Engineer: This site sets a mixed chemical problem. Arginines crowd the surface, a few acidic residues sit among them, and oily patches and glycine-containing loops lie alongside. A binder has to answer the positive charge without placing its own acids badly, and it has to cover the oily parts too. The target is a tail terminator from Pseudonocardiaceae, a type of protein that caps the tail tube in tailed phages. The binder is a minibinder of 81 residues. Every structure and every binding effect discussed here is computed, not measured in an experiment.

Target sequence: MPVSLEPLVFPDVEQAVAEFLRARPELSGVPVGSSVPPGFDGTQRAVVLTRLGGVYLDDDRLDNAEVRLDSYGPDKTAAHAVALAVRGVLPLLGVSGGTVFPDVTELQGPCFVLDRRHSDANRYVMRYRFAAQVVSRSA

Starting binder sequence: MYDVEVFFHDEDGNAVLGRSIVVSSLKDPAYEILRELPDFDLADANVKVEQALPRTQLVSFNAVDREGRRYRVVAIVEERQ

In silico complex, binder last:
């Protein structure tokens, strides 16, 4: 039987999850993206997603992306509130940006770490695994 | 030079402590990380290194504090440009 020659289309998991979070009323007014917002000096609320890795599971056509989520605020309490809002809505992720997410698994709950790279900004770090459906281009 | 964010998980799996450090070498990653964290020692030889992205490694190992409490440590290691 002939094997498909069409390339797989891997989703931009950072972008897809960021789009989901940006649409949430729980995060209204909080910038969400793959990098800190323009002019960030560590005094603002923000959520930043950074893919750390993950593996493609060909049997299931799943990209199992491991992602760090950094939640910022002007103080520890504010950063924590941002992290808890993200934590509360992530289980609701199903489809975003044209990507289907069959599974969302928390690997690490919120842990406080000042961000040395951004003027010791107050930050809570989480890690999640997002299973993202991979399709072929002709689909 | 490597930026390292280190997360200590208690025996229930909860991340209870985070640290941000810089290390100059990954020749022996658990040793290099713990050298910057003098309140902790390596608890055993179970060190796992996973090359997640070209400039990013995940390093995990067991540590013990000065009071004998045990932790599973997960460190996110990112190479500086």
């Amino acid at each position: 039987m002939p094997v498909s020659l069409e390339p797989l289309v891997f989703p931009d998991v950072e972008q897809a999850v960021a789009e989901f979070l940006r649409a949430r009323p729980e995060l209204s007014g909080v910038p969400v993206g793959s990098s800190v917002p323009p002019g960030f000096d560590g005094t603002q609320r923000a959520v930043v997603l950074t893919r750390l890795g993950g593996v493609y599971l060909d049997d299931d056509r799943l990209d199992n992306a491991e992602v760090r989520l950094d939640s910022y605020g002007p103080d520890k309490t504010a950063a924590h509130a941002v992290a808890l809002a993200v934590r509360g809505v992530l289980p609701l992720l199903g489809v975003s940006g044209g990507t289907v997410f069959p599974d969302v698994t928390e690997l690490q709950g919120p842990c406080f770490v000042l961000d040395r790279r951004h003027s010791d900004a107050n930050r809570y770090v989480m890690r999640y695994r997002f299973a993202a459906q991979v399709v072929s281009r002709s689909a | 030079m490597y930026d390292v964010e280190v997360f200590f998980h208690d025996e229930d799996g909860n991340a209870v402590l985070g640290r941000s450090i810089v290390v100059s070498s990954l020749k022996d990653p658990a040793y290099e990380i713990l050298r910057e964290l003098p309140d902790f020692d390596l608890a055993d030889a179970n060190v796992k290194v996973e090359q997640a992205l070209p400039r990013t490694q995940l390093v995990s190992f067991n540590a013990v504090d000065r009071e004998g409490r045990r932790y599973r440590v997960v460190a996110i290691v990112e190479e500086r440009q």

Engineer: What holds the starting design in place?

Analyst: In the model, strand 1 of the binder carries much of the interface. Its D3 pairs with the target's R117, and its E5 pairs with the target's R68 and R123 but also sits near the target's D115, a like charge. Binder F7 covers the target's Q108, C111, V113 and V125. On strand 6, binder E78 pairs with target R68 and R117, while I76 rests on target L52 and R68. Loop residues A15 and L53 add smaller apolar contacts.

Engineer: The first design is D3S+S20D. Binder D3 contacts target R117 through charge and packing. Binder S20, on strand 2, lies against target R116 and hydrogen-bonds to it through its own backbone. One substitution removes an acid and the other adds one. What happens?

Analyst: Predicted binding is far weaker, so the starting design stays the reference. The model no longer settles on a dependable placement for either residue. Losing the negative charge opposite R117 may contribute, but the pair doesn't show which substitution does the damage.

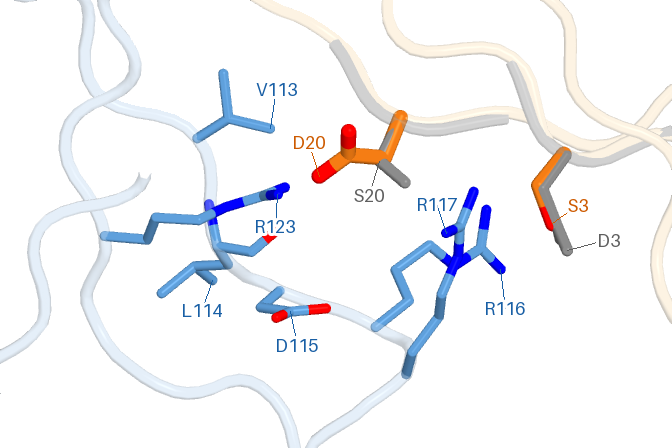
The D3S+S20D substitutions near target R116 and R117, with the old side chains in gray, the new ones in orange and the target's residues in blue; the variant is laid onto the earlier design's pose. Each close-up shows one of several predicted models, with close polar atoms joined by dashes; the text counts only contacts that most of the models share.

Engineer: Now S20N alone. Asparagine is polar and uncharged, like serine, but larger. The residue it replaces has the same packing and backbone hydrogen bond at target R116.

Analyst: This single substitution is predicted to be very harmful, and the reference is unchanged. Again the model gives no reliable placement at the interface. Asparagine's extra size may be poorly tolerated here, though the contacts alone don't settle the cause.

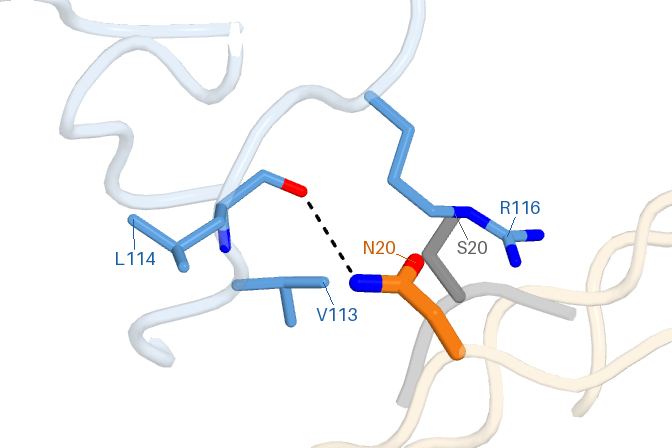
The S20N substitution, with target V113, L114 and R116 drawn.

Engineer: Next is E5D, on strand 1. Binder E5 pairs with target R68 and R123 and has target D115 close by. Aspartate keeps the charge on a shorter side chain.

Analyst: The substitution is expected to help, and E5D becomes the reference. D5 still pairs with both R68 and R123, while the close approach to D115 is no longer seen. Easing that repulsion is a plausible reason. The gain comes even though the backbone hydrogen bond from binder S20 to target R116 disappears from the model.

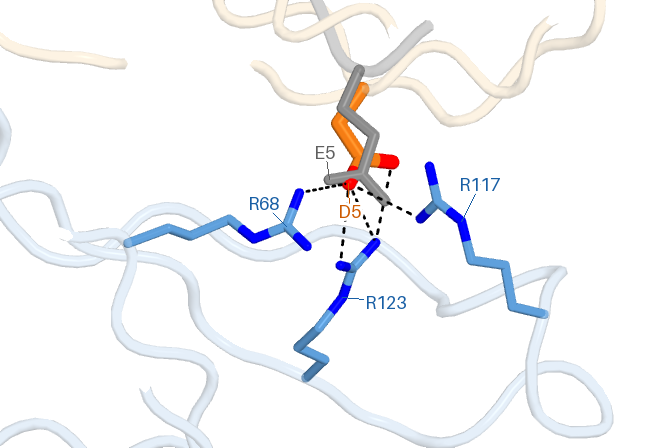
The E5D substitution, with target R68, R117 and R123 drawn.

Engineer: With D5 in place, consider L53N. Binder L53 sits in a loop and makes only slight contact with target R51 and L52. Does it matter if that side chain turns polar?

Analyst: Hardly at all: predicted affinity is about level, and the E5D design remains the reference. N53 keeps a faint contact with R51 and loses the one with L52. The model also drops the charge pairing between binder D3 and target R117. Since L53 contributes little contact to begin with, a small effect is not surprising.

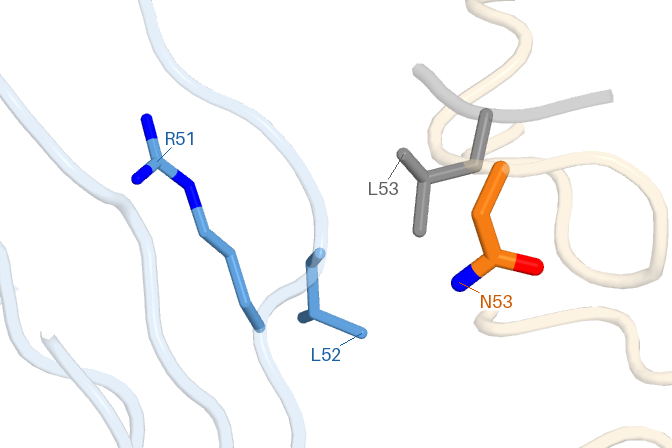
The L53N substitution, with target R51 and L52 drawn.

Engineer: Then D3S+D5N, both on strand 1. Binder D3 pairs with target R117, and D5 pairs with target R68 and R123. Both replacements are polar but neutral.

Analyst: The design badly underperforms the reference in silico and is not carried forward. Neither new residue has a dependable modelled placement. The likely reason is the loss of two negative charges facing arginines, though the share owed to each position remains unknown.

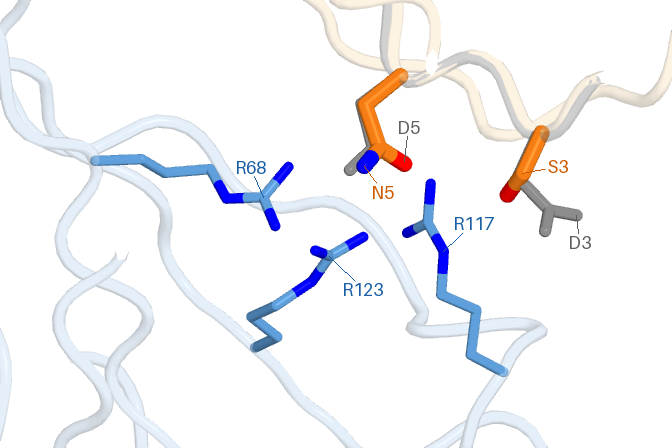
The D3S+D5N substitutions, with the variant laid onto the earlier design's pose and target R68, R117 and R123 drawn.

Engineer: Back to the loop, with L53M. The leucine still has only those light contacts with target R51 and L52. Methionine is also apolar, but longer and more flexible.

Analyst: Predicted binding is stronger, and L53M joins E5D in the reference. M53 now rests against target L52 and G53, and the neighboring binder residue A52 gains contact with G53. A longer apolar side chain probably covers this patch more fully.

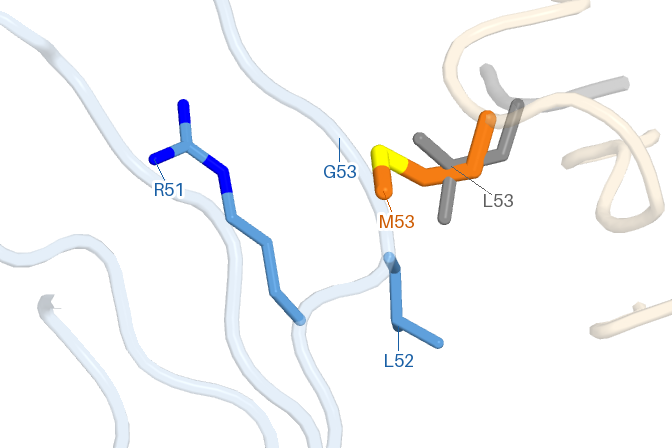
The L53M substitution, with target R51, L52 and G53 drawn.

Engineer: The next design makes two residues bulkier, S20F+A52I. Binder S20 lightly touches target V113, L114 and R116, and the loop residue A52 lies on target G53.

Analyst: Predicted affinity falls sharply, so the reference stays put. Here the model does show contacts: F20 lies on target R116 and R117, and I52 reaches target L52. Meanwhile binder I76 loses its contact with target R68. The added bulk may disturb the surrounding fit, but the two substitutions can't be judged separately.

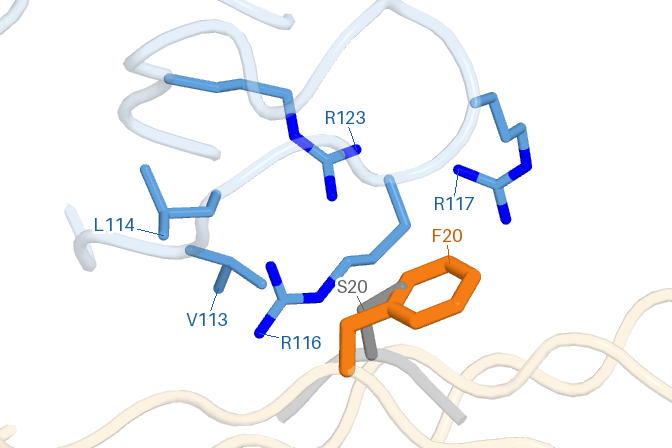
The S20F substitution from the S20F+A52I design, with target V113, L114, R116, R117 and R123 drawn.

Engineer: A15V+T56I also adds apolar bulk, at different places. Binder A15 is a loop residue against target Q108 and C111. Binder T56, on strand 5, lies against target L52.

Analyst: This pair outperforms the reference in silico and replaces it. V15 keeps its contacts with Q108 and C111, and I56 keeps its contact with L52. Binder M53 also gains contact with target R51, while D5 now has the target's acidic D70 nearby. Larger apolar side chains may cover these spots better, but credit belongs to the pair, not to either one.

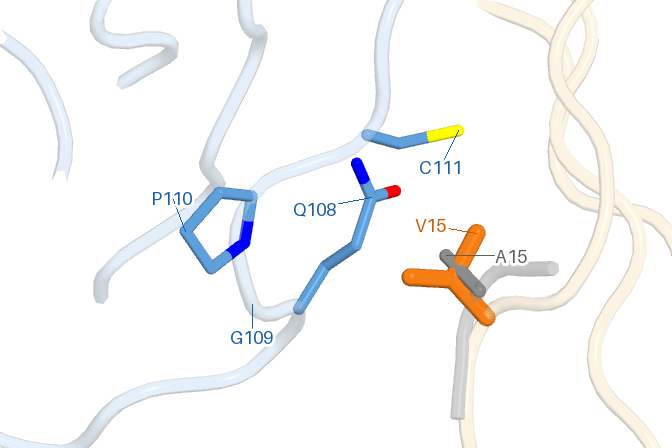
The A15V substitution from the A15V+T56I design, with target Q108, G109, P110 and C111 drawn.

Engineer: Now D5Y+E78D. In the current reference, binder D5 pairs with target R68, R117 and R123, with target D70 nearby. Binder E78, on strand 6, pairs with target R68 and R117. One acid becomes an aromatic residue, and the other becomes a shorter acid.

Analyst: The combination is predicted to hurt badly, and the reference holds. The model finds no dependable placement for Y5 or D78. Tyrosine has no negative charge to offer the arginines, which may explain part of the loss. The effect of shortening E78 can't be separated from it.

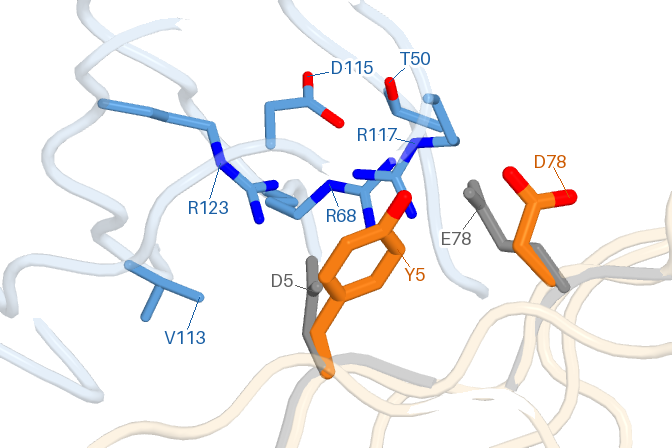
The D5Y+E78D substitutions, with the variant laid onto the earlier design's pose and target residues including R68, R117 and R123 drawn.

Engineer: What about E11A? Binder E11 is in a loop and has no lasting contact with the target.

Analyst: It is predicted to be harmless, with no real change in affinity, so the reference is kept. A11 makes no steady contact either. That fits a position outside the working interface.

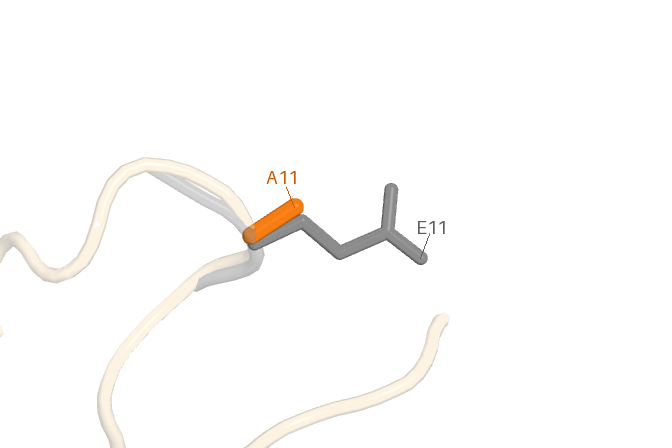
The E11A substitution, where no target residue is close enough to be drawn.

Engineer: D3L+D5W returns to strand 1. Binder D3 now packs against target R117, and D5 pairs with target R68, R117 and R123 while sitting near target D70. Could apolar and aromatic surface take over from the acids?

Analyst: The predictions say no: binding is expected to be much weaker, and the design is set aside. Neither L3 nor W5 is placed reliably. Both acids facing the arginines are gone, a likely contributor, although the joint test doesn't divide the blame.

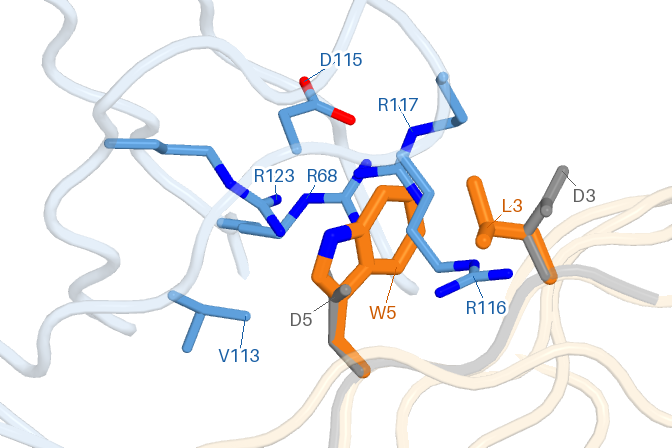
The D3L+D5W substitutions, with the variant laid onto the earlier design's pose and target residues including R68, R116, R117 and R123 drawn.

Engineer: N14R puts a positive charge on a loop. Binder N14 has no steady contact with the target.

Analyst: Predicted affinity barely moves, and the reference is unchanged. R14 finds no steady target contact, so the new charge appears to have little to act on at the interface.

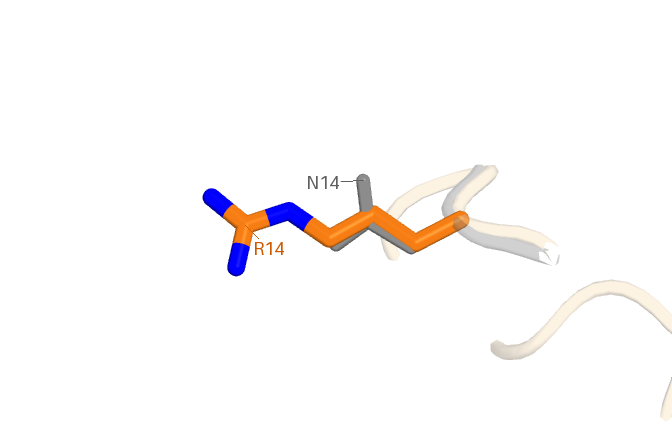
The N14R substitution, where no target residue is close enough to be drawn.

Engineer: And V49I, on strand 4? Binder V49 also lacks a steady target contact, and isoleucine is only slightly larger.

Analyst: Again the result is roughly neutral, and the reference remains. I49 gains no steady contact with the target, which is consistent with the small effect.

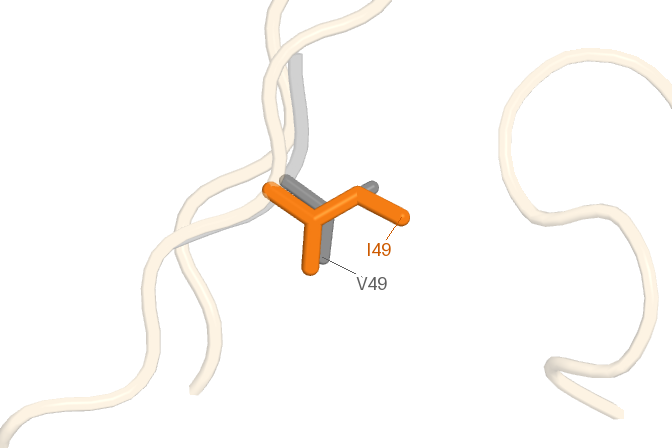
The V49I substitution, where no target residue is close enough to be drawn.

Engineer: F7Q+H9R changes two more strand 1 residues. Binder F7 covers target Q108, C111, V113 and V125, and binder H9 lies against target Q108.

Analyst: Predicted binding is much weaker, and neither substitution is adopted. The model loses a dependable placement for both residues. Glutamine is a poor substitute for an aromatic ring against C111, V113 and V125, so that exchange may well contribute. H9R could add to the loss, but it isn't tested alone.

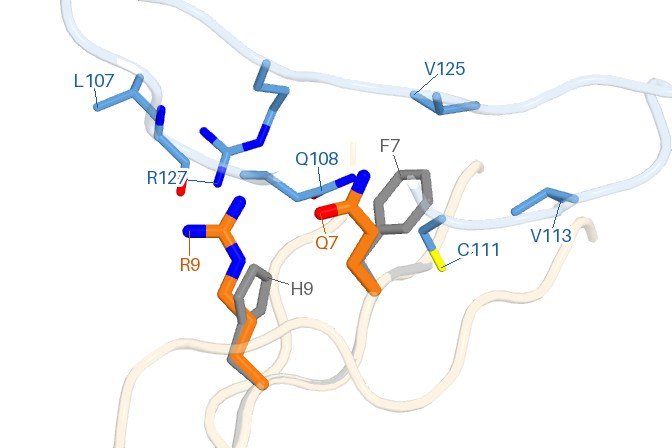
The F7Q+H9R substitutions, with the variant laid onto the earlier design's pose and target residues including Q108, C111, V113 and V125 drawn.

Engineer: Next, D3F+V15R. Binder D3 packs on target R117, and the loop residue V15 packs on target Q108 and C111. An acid becomes aromatic, and a compact apolar residue becomes long and positive.

Analyst: This design is predicted to be strongly harmful, and the reference survives it. Neither F3 nor R15 has a reliable modelled position. Both exchanges shift the charge toward positive at a site already rich in arginine, a possible reason, but their effects remain tangled.

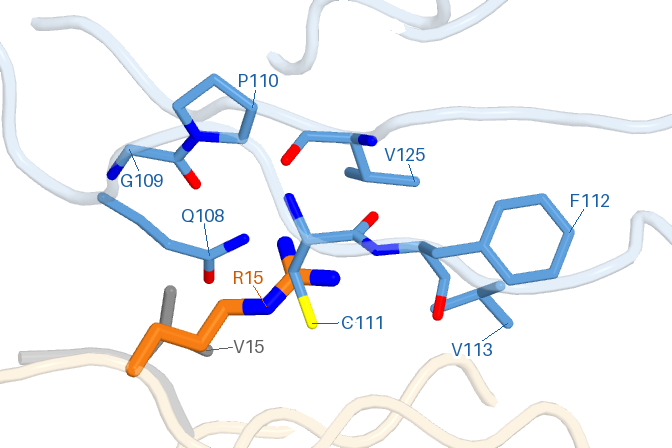
The V15R substitution from the D3F+V15R design, with the variant laid onto the earlier design's pose and target residues including Q108, C111 and V113 drawn.

Engineer: Then A52S+R80Q. Binder A52 lightly touches target G53 and G54 from its loop. Binder R80, in another loop, has no steady target contact.

Analyst: The pair is expected to help, and it becomes the new reference. S52 hydrogen-bonds to the backbone of target G54, while Q80 still makes no steady contact. The new hydrogen bond is a reasonable explanation, but R80Q comes along with it, so the credit stays shared.

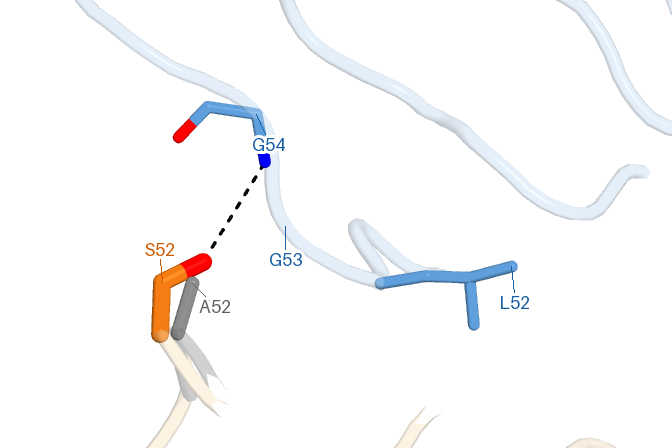
The A52S substitution from the A52S+R80Q design, with target L52, G53 and G54 drawn.

Engineer: Which design stands at the end, and how does it compare with the start?

Analyst: The A52S+R80Q design is the overall best. It carries E5D, L53M, A15V, T56I, A52S and R80Q, and its predicted binding is far stronger than that of the starting design.

Final binder sequence: MYDVDVFFHDEDGNVVLGRSIVVSSLKDPAYEILRELPDFDLADANVKVEQSMPRIQLVSFNAVDREGRRYRVVAIVEEQQ

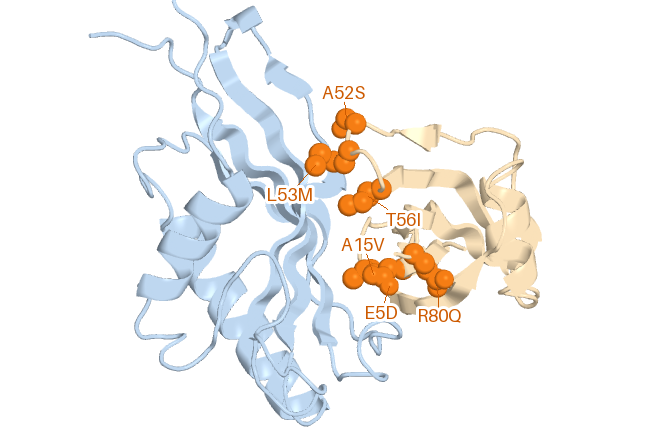
The whole final complex, with the target in pale blue, the binder in pale orange and the side chains that differ from the start shown as orange spheres.

Engineer: So what does this target want from a binder?

Analyst: The predictions favor acids facing the arginines. Position 5 is the clearest case: aspartate outperforms glutamate there, and every design that replaces it with a neutral residue does much worse, though always alongside another substitution. Aspartate at 3 and glutamate at 78 also look worth keeping, but neither is tested alone.

Engineer: And the oily parts?

Analyst: F7 covers target C111, V113 and V125, and the predictions favor keeping an aromatic residue there, with the caution that F7Q is tried only with H9R. At 15, a compact apolar residue looks suitable and arginine looks risky, both judged from paired designs. Around target L52, methionine at 53 helps on its own, while isoleucine at 56 is supported only as part of a pair.

Engineer: Where is there least room for change?

Analyst: At position 20, serine is the safest choice. Asparagine alone is predicted to be very harmful, and the designs with aspartate or phenylalanine also fail badly in silico. At 52, small serine can reach the backbone of target G54, and its design improves; bulky isoleucine appears only in a poor pair. Positions 11, 14 and 49 tolerate the single substitutions tried, so they offer little leverage on predicted affinity. The main things to avoid are losing the acids that face the arginines, putting polar or positive side chains against the oily patch, and adding bulk at 20.